Building a nanobody interface on a Cro family regulator

The target is a DNA-binding transcriptional regulator of the Cro family from Pseudomonadota, and the binder is a nanobody of 125 residues. The site poses a problem of burying grease without losing fit. Its helices present small and medium nonpolar side chains (Ala42, Ile45, Ala47, Val49), its loops add Leu55, two prolines and Phe59, and glutamines (Gln7, Gln38, Gln50) interrupt the surface. None of the side chains lining the site carries a charge, so a charged binder group finds no opposite partner there. The structures are computed, and so is every effect on binding described here; nothing has been measured.

Target sequence: MNLTKQQATAIFGSGAALARALGITRGAVSQWPDKLDQQRTAMVIGAAVQSGRALPPGFIVPVDESDTPAAA

Starting design: QVQLVESGGGSVQAGGSLRLSCAASGKLSDILIVGWFRQAPGKEREGVAALIISSGTAYYADSVKGRFTVSLDNAKNTVYLQMNSLKPEDTALYYCAAGSKSSSSFSLRNLFDYWGQGTQVTVSA

Backbone model:
Amino acid sequence: MNLTKQQATAIFGSGAALARALGITRGAVSQWPDKLDQQRTAMVIGAAVQSGRALPPGFIVPVDESDTPAAA
Amino acid sequence: QVQLVESGGGSVQAGGSLRLSCAASGKLSDILIVGWFRQAPGKEREGVAALIISSGTAYYADSVKGRFTVSLDNAKNTVYLQMNSLKPEDTALYYCAAGSKSSSSFSLRNLFDYWGQGTQVTVSA
Repeated sequence: MNLTKQQATAIFGSGAALARALGITRGAVSQWPDKLDQQRTAMVIGAAVQSGRALPPGFIVPVDESDTPAAA
Repeated sequence: QVQLVESGGGSVQAGGSLRLSCAASGKLSDILIVGWFRQAPGKEREGVAALIISSGTAYYADSVKGRFTVSLDNAKNTVYLQMNSLKPEDTALYYCAAGSKSSSSFSLRNLFDYWGQGTQVTVSA
């Protein structure tokens, strides 16, 4: 899994909010490539869990389900 | 393909401890991150903790910092959530979830590809 910077920003609502959640500057986020590596992707997801933004309500993938509908 | 099975839930009195287990079938080498979530009756599901598998970096919600610890046992393909100093407010159905390294991210709604069935934790005053 490799998030884009746009996807990471959308999780938090803004680049400023993303930077705050990661404990880095907005300028550091601005310098990120458009496609994030796995390390940055993992940090973004971890920060999302920590801040309570991991998933929207109603999005549950059952344990036995092999055919998950595309949400996008 | 990964399947997740939670265990270790139960009833305890306030101040007590429980350890939840999240056993993964399949390769942990394909897993980027494991998350623990909980949902109390009448509330939305919330993040509790997360562990980056490759680095061991952990994240904790403010409400559980200093009381809960997430860890990994690679030999058993199992992630643990140690819950100490439990409070009635910790009563919830607890889930583990995994985000795969190979997952295609088509939607922000699918950050975690795999979910367990949940295990109940009940803390009495």

Each design below is compared with the best design so far, which at first is the starting design.

1. The first design combines p.Ala50Thr in CDR2 with p.Lys101His in CDR3. Ala50 packs against target Val49. Lys101 lies against Gln38, and its backbone hydrogen-bonds to both Met1 and Gln38. Together the changes are expected to hurt binding badly, and the starting design stands. The model no longer places the binder with confidence, so new contacts cannot be read. Threonine does bring a polar hydroxyl towards a nonpolar neighbour, but the pair cannot be separated.

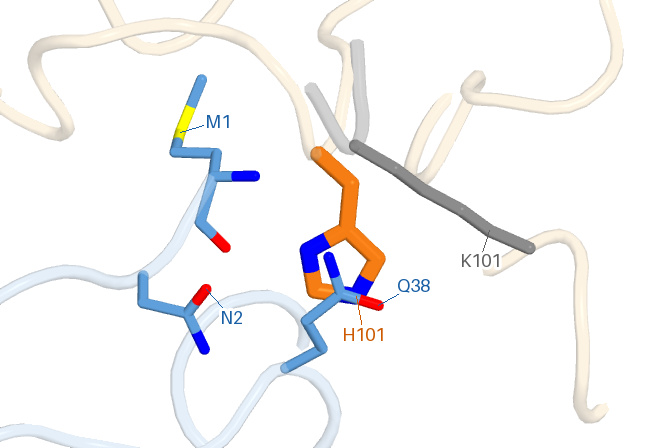
p.Lys101His, laid onto the earlier design's pose, with target Met1, Asn2 and Gln38. Here and below, any dashes link polar atoms that lie close in one sampled model; the description keeps to bonds found in a majority of the models.

2. The next design makes one change in CDR1, p.Ile33Val. Ile33 packs against Ile45 on the target helix, and valine keeps the branched, nonpolar character while being slightly smaller. The modelled interface deteriorates sharply, and the change is dropped. No reliable arrangement remains to compare. A small loss of packing may contribute, though so large an effect is more than the contacts explain.

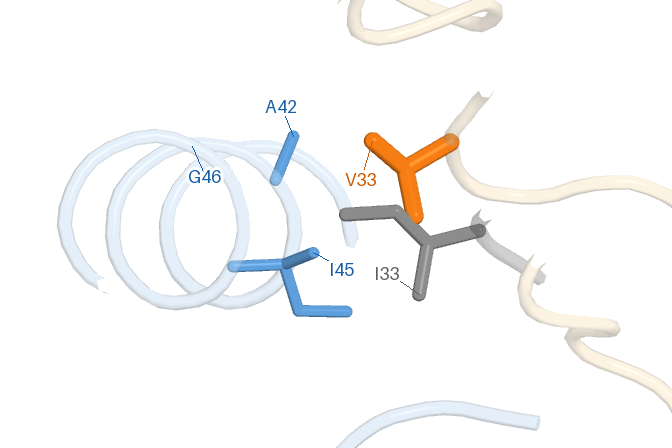
p.Ile33Val beside target Ala42, Ile45 and Gly46.

3. In CDR3, p.Leu108Tyr replaces a side chain that rests on target Gln7. The new residue is larger, aromatic and carries a hydroxyl. A large predicted loss follows, and Leu108 is retained. The binder's placement becomes uncertain; the likeliest reason is that the bulkier ring does not fit the space leucine occupies.

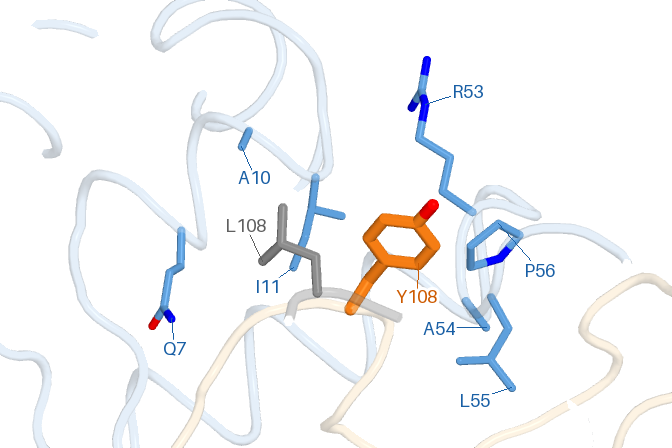
p.Leu108Tyr, laid onto the earlier design's pose, near target Gln7, Ala10, Ile11, Arg53, Ala54, Leu55 and Pro56.

4. The fourth design carries p.Phe112Asn, also in CDR3. Phe112 covers Ile45 and Val49, two nonpolar residues of the target. The predicted effect is strongly negative, so the phenylalanine stays. The model gives no dependable view of Asn112, but a small polar amide is a poor substitute for an aromatic ring against such neighbours.

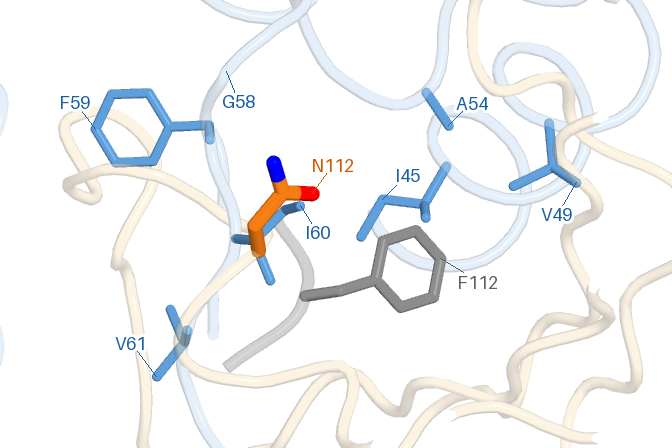
p.Phe112Asn, laid onto the earlier design's pose, with target Ile45, Val49, Ala54, Gly58, Phe59, Ile60 and Val61.

5. Here p.Ile52Met alters CDR2, where Ile52 packs on Ala42 and Met43. Both side chains are nonpolar, but methionine is longer and unbranched. The change is predicted to impair binding severely and is not kept. The interface is no longer confidently resolved. Polarity cannot be the cause; shape may be, although the contacts do not show it.

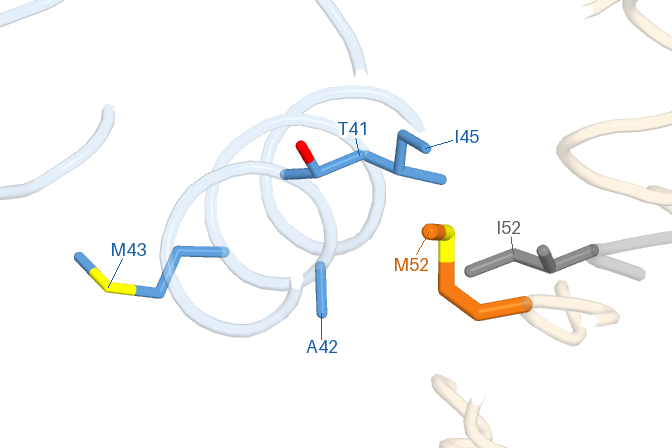
p.Ile52Met beside target Thr41, Ala42, Met43 and Ile45.

6. Two CDR3 changes come together, p.Lys101Ala and p.Phe106Asp. Lys101 packs on Gln38 and makes backbone hydrogen bonds to Met1 and Gln38, whereas Phe106 has no steady contact with the target. The pair is expected to hurt a great deal, leaving the starting design as the reference. The binding arrangement is lost from confident view. An aspartate near an uncharged surface is one plausible burden, and the shortened side chain at 101 another.

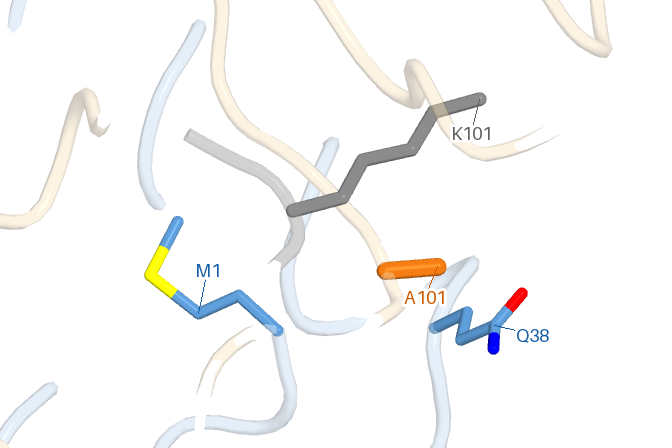
p.Lys101Ala with target Met1 and Gln38.

7. This design pairs p.Ser105Tyr with p.Ser107Pro. Ser105 only grazes target Gln7, and Ser107 has no lasting contact. Even so, the modelled interface becomes much worse, and both serines remain. With the pose unsettled, neither change can be singled out. Proline restricts the backbone and tyrosine adds bulk, so either could disturb the loop.

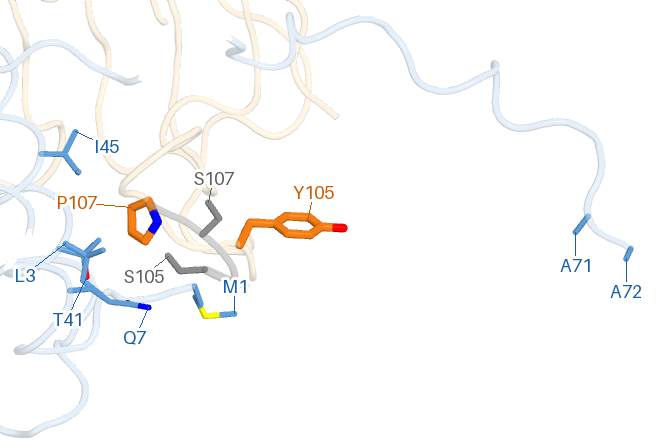
p.Ser105Tyr and p.Ser107Pro near target Met1, Leu3, Gln7, Thr41, Ile45, Ala71 and Ala72.

8. The single change p.Leu111Asp concerns a CDR3 leucine that packs against Ile11 of the target. It brings a large predicted loss and is set aside. No trustworthy contacts survive for Asp111. The probable reason is simple: a negative charge replaces a nonpolar group facing isoleucine, with no positive partner at the site.

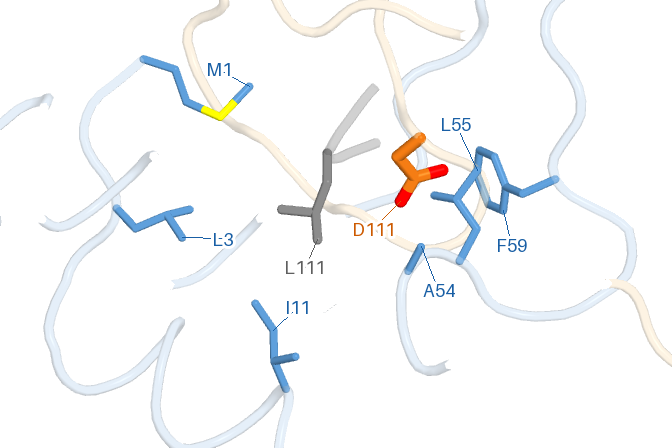
p.Leu111Asp, laid onto the earlier design's pose, with target Met1, Leu3, Ile11, Ala54, Leu55 and Phe59.

9. At the start of CDR3, p.Gly99Val gives a side chain to a residue that makes only slight contact with target Met1. The predicted effect is positive, and this becomes the best design so far, with Val99 carried forward. Val99 now packs on Met1 and Ile45, probably because it offers nonpolar surface that glycine lacks. The pose also shifts: binder Phe37 exchanges Val49 for Leu55, while Glu44 settles on Pro57 and its side chain hydrogen-bonds to the backbone of Gly58.

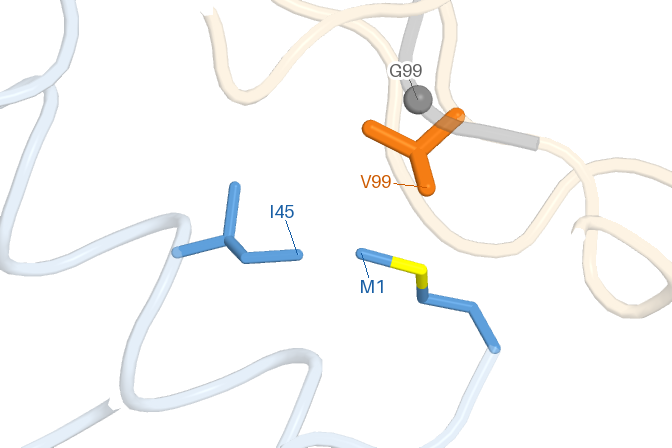
p.Gly99Val with target Met1 and Ile45.

10. Starting from the Val99 design, p.Ile33Trp and p.Val99Met are made together. Ile33 packs on Ile45, and Val99 on both Met1 and Ile45. Binding is predicted to suffer heavily, and both earlier residues are kept. The model loses its confident placement of the binder. Two larger side chains converging on Ile45 may crowd it, though their shares cannot be divided.

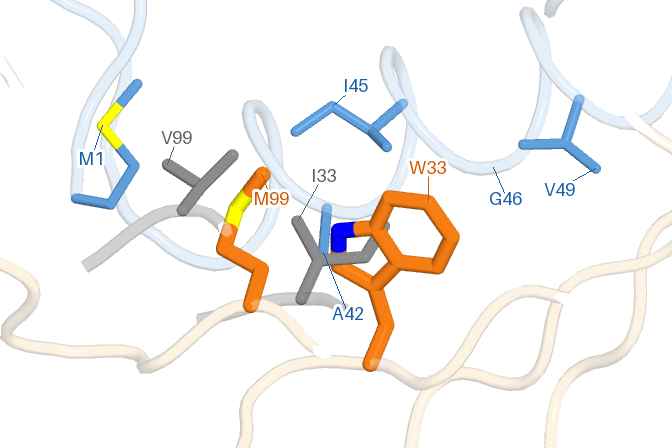
p.Ile33Trp and p.Val99Met around target Met1, Ala42, Ile45, Gly46 and Val49.

11. The changes p.Ile52Tyr and p.Phe112Trp both enlarge a side chain. Ile52 lies against Ala42 and Met43; Phe112 packs on Ile45 and Val49. The result is a severe predicted loss, so the Val99 design still leads. No firm contacts can be assigned to the new rings. Excess bulk is a reasonable suspicion, but the design does not show at which position.

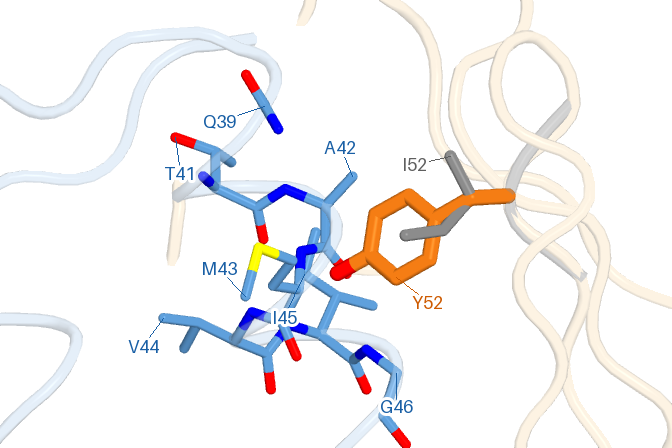
p.Ile52Tyr, laid onto the earlier design's pose, with target Gln39, Thr41, Ala42, Met43, Val44, Ile45 and Gly46.

12. In this design p.Leu32Phe accompanies p.Tyr59Glu. Leu32 touches Met1, Gln38 and Ala42, while Tyr59 packs on Gly46, Ala47 and Gln50. The modelled interface deteriorates markedly, and neither change is adopted. Its geometry can no longer be trusted. Glutamate puts a charge where an aromatic ring had packed, which is the more obvious liability, yet Phe32 may also contribute.

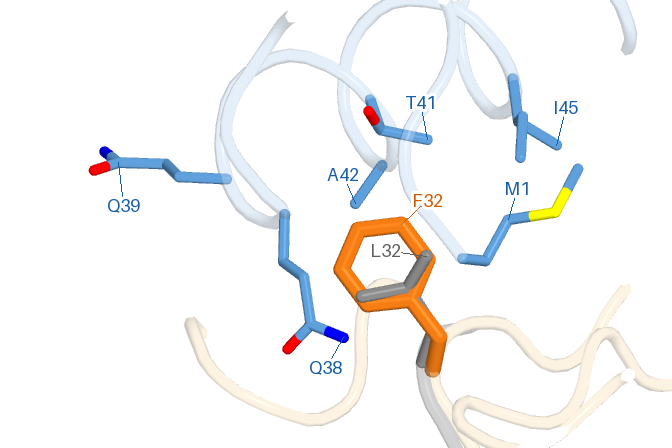
p.Leu32Phe, laid onto the earlier design's pose, with target Met1, Gln38, Gln39, Thr41, Ala42 and Ile45.

13. Next, p.Leu32Thr joins p.Ile52Tyr. The old residues pack on neighbouring parts of the target: Leu32 on Met1, Gln38 and Ala42, and Ile52 on Ala42 and Met43. The combination is expected to hurt strongly, and both are restored. The prediction settles on no clear pose. Threonine is smaller and more polar than leucine, and tyrosine bulkier than isoleucine, so either mismatch could matter.

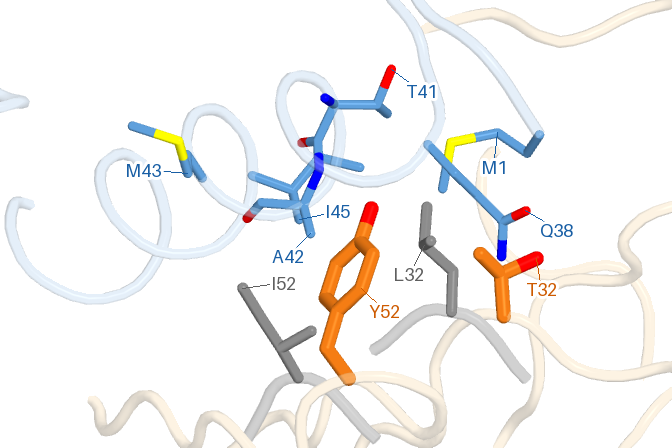
p.Leu32Thr and p.Ile52Tyr with target Met1, Gln38, Thr41, Ala42, Met43 and Ile45.

14. Now p.Tyr59Glu is paired with p.Arg109Asn. Tyr59 packs on Gly46, Ala47 and Gln50; Arg109 makes only passing contact with Leu55, Pro56 and Phe59. A large loss is predicted, and the Val99 design remains the reference. Confidence in the pose disappears. Replacing the tyrosine ring with a charged side chain is the likelier problem, but this pair does not prove it.

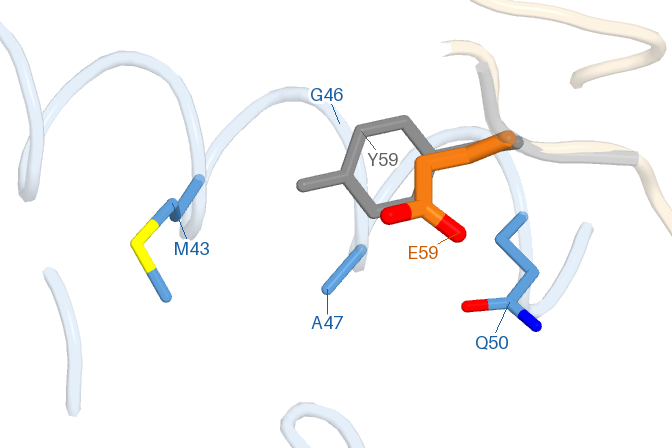
p.Tyr59Glu beside target Met43, Gly46, Ala47 and Gln50.

15. The same two positions take different residues in p.Tyr59Phe and p.Arg109Thr. The tyrosine packs on Gly46, Ala47 and Gln50, and the arginine has only light contact with Leu55, Pro56 and Phe59. The design is predicted to improve binding and becomes the best so far, carrying Phe59 and Thr109 forward with Val99. Phe59 keeps its predecessor's contacts and adds Met43, while Thr109 packs on Pro56. A backbone hydrogen bond between binder Ser103 and Met1 is lost. Less polar surface facing nonpolar neighbours may explain the gain, but the two changes are not separated.

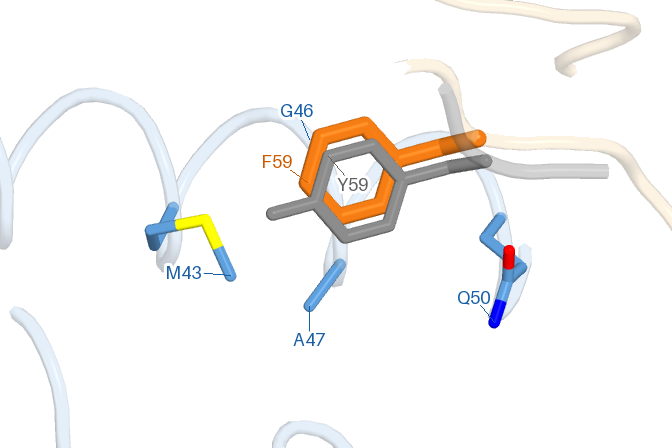
p.Tyr59Phe with target Met43, Gly46, Ala47 and Gln50.

16. The pair p.Phe59His and p.Phe112Leu is tested on that new reference. Phe59 packs on Met43, Gly46, Ala47 and Gln50, and Phe112 on Ile45 and Val49. The predicted effect is strongly negative, and both phenylalanines stay. The modelled contacts are no longer dependable. Histidine is more polar than phenylalanine and leucine lacks its ring, so either change could weaken the packing.

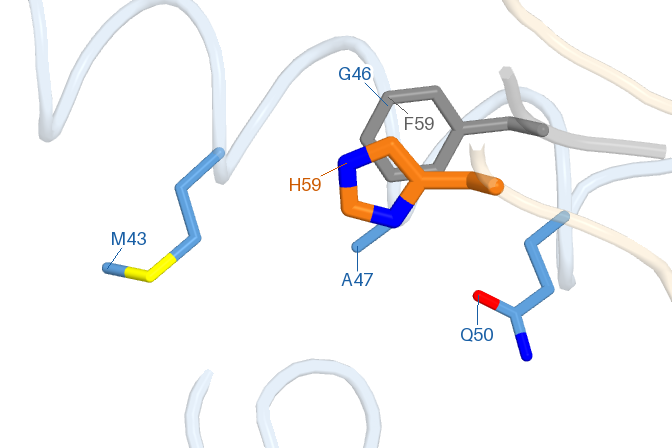
p.Phe59His with target Met43, Gly46, Ala47 and Gln50.

The overall best is therefore the design from paragraph 15, which differs from the start by p.Gly99Val, p.Tyr59Phe and p.Arg109Thr. Its predicted gain over the starting design is large.

Final design: QVQLVESGGGSVQAGGSLRLSCAASGKLSDILIVGWFRQAPGKEREGVAALIISSGTAFYADSVKGRFTVSLDNAKNTVYLQMNSLKPEDTALYYCAAVSKSSSSFSLTNLFDYWGQGTQVTVSA

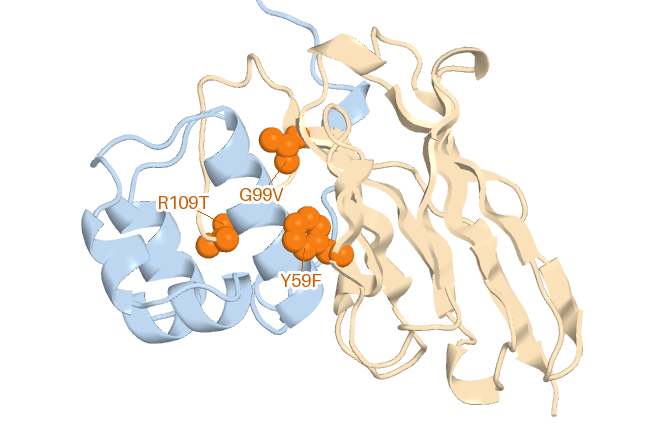
The whole final complex, with the target in pale blue, the binder in pale orange and the side chains that differ from the start as orange spheres.

What this target wants, according to the predictions, is a closely fitted nonpolar surface. Ile45 sits at its centre, contacted by binder Ile33, Val99 and Phe112. The predictions favor isoleucine at 33, since valine alone fares far worse, and a modest branched side chain at 99, where valine improves on glycine. At 112 they favor phenylalanine: asparagine fails alone, while tryptophan and leucine fail only in company. Ile52, over Ala42 and Met43, is best left alone, because even methionine is costly.

Position 59 suits an aromatic ring against Met43, Gly46, Ala47 and Gln50. Phenylalanine is in the best design, though its benefit is not separated from that of Thr109; glutamate and histidine appear only in losing pairs. Along the other edge, Leu108 and Leu111 should stay nonpolar leucines, facing Ala10, Ile11 and Ala54. Leu32 and Lys101 also merit keeping, with less certainty, as their replacements were always tested beside another change.

Above all, the predictions advise against a negative charge at 111, a small polar residue at 112 and a larger ring at 108. They also show that nonpolar character is not enough: conservative swaps at 33 and 52 are predicted to cost as much as drastic ones, for reasons the contacts do not fully reveal.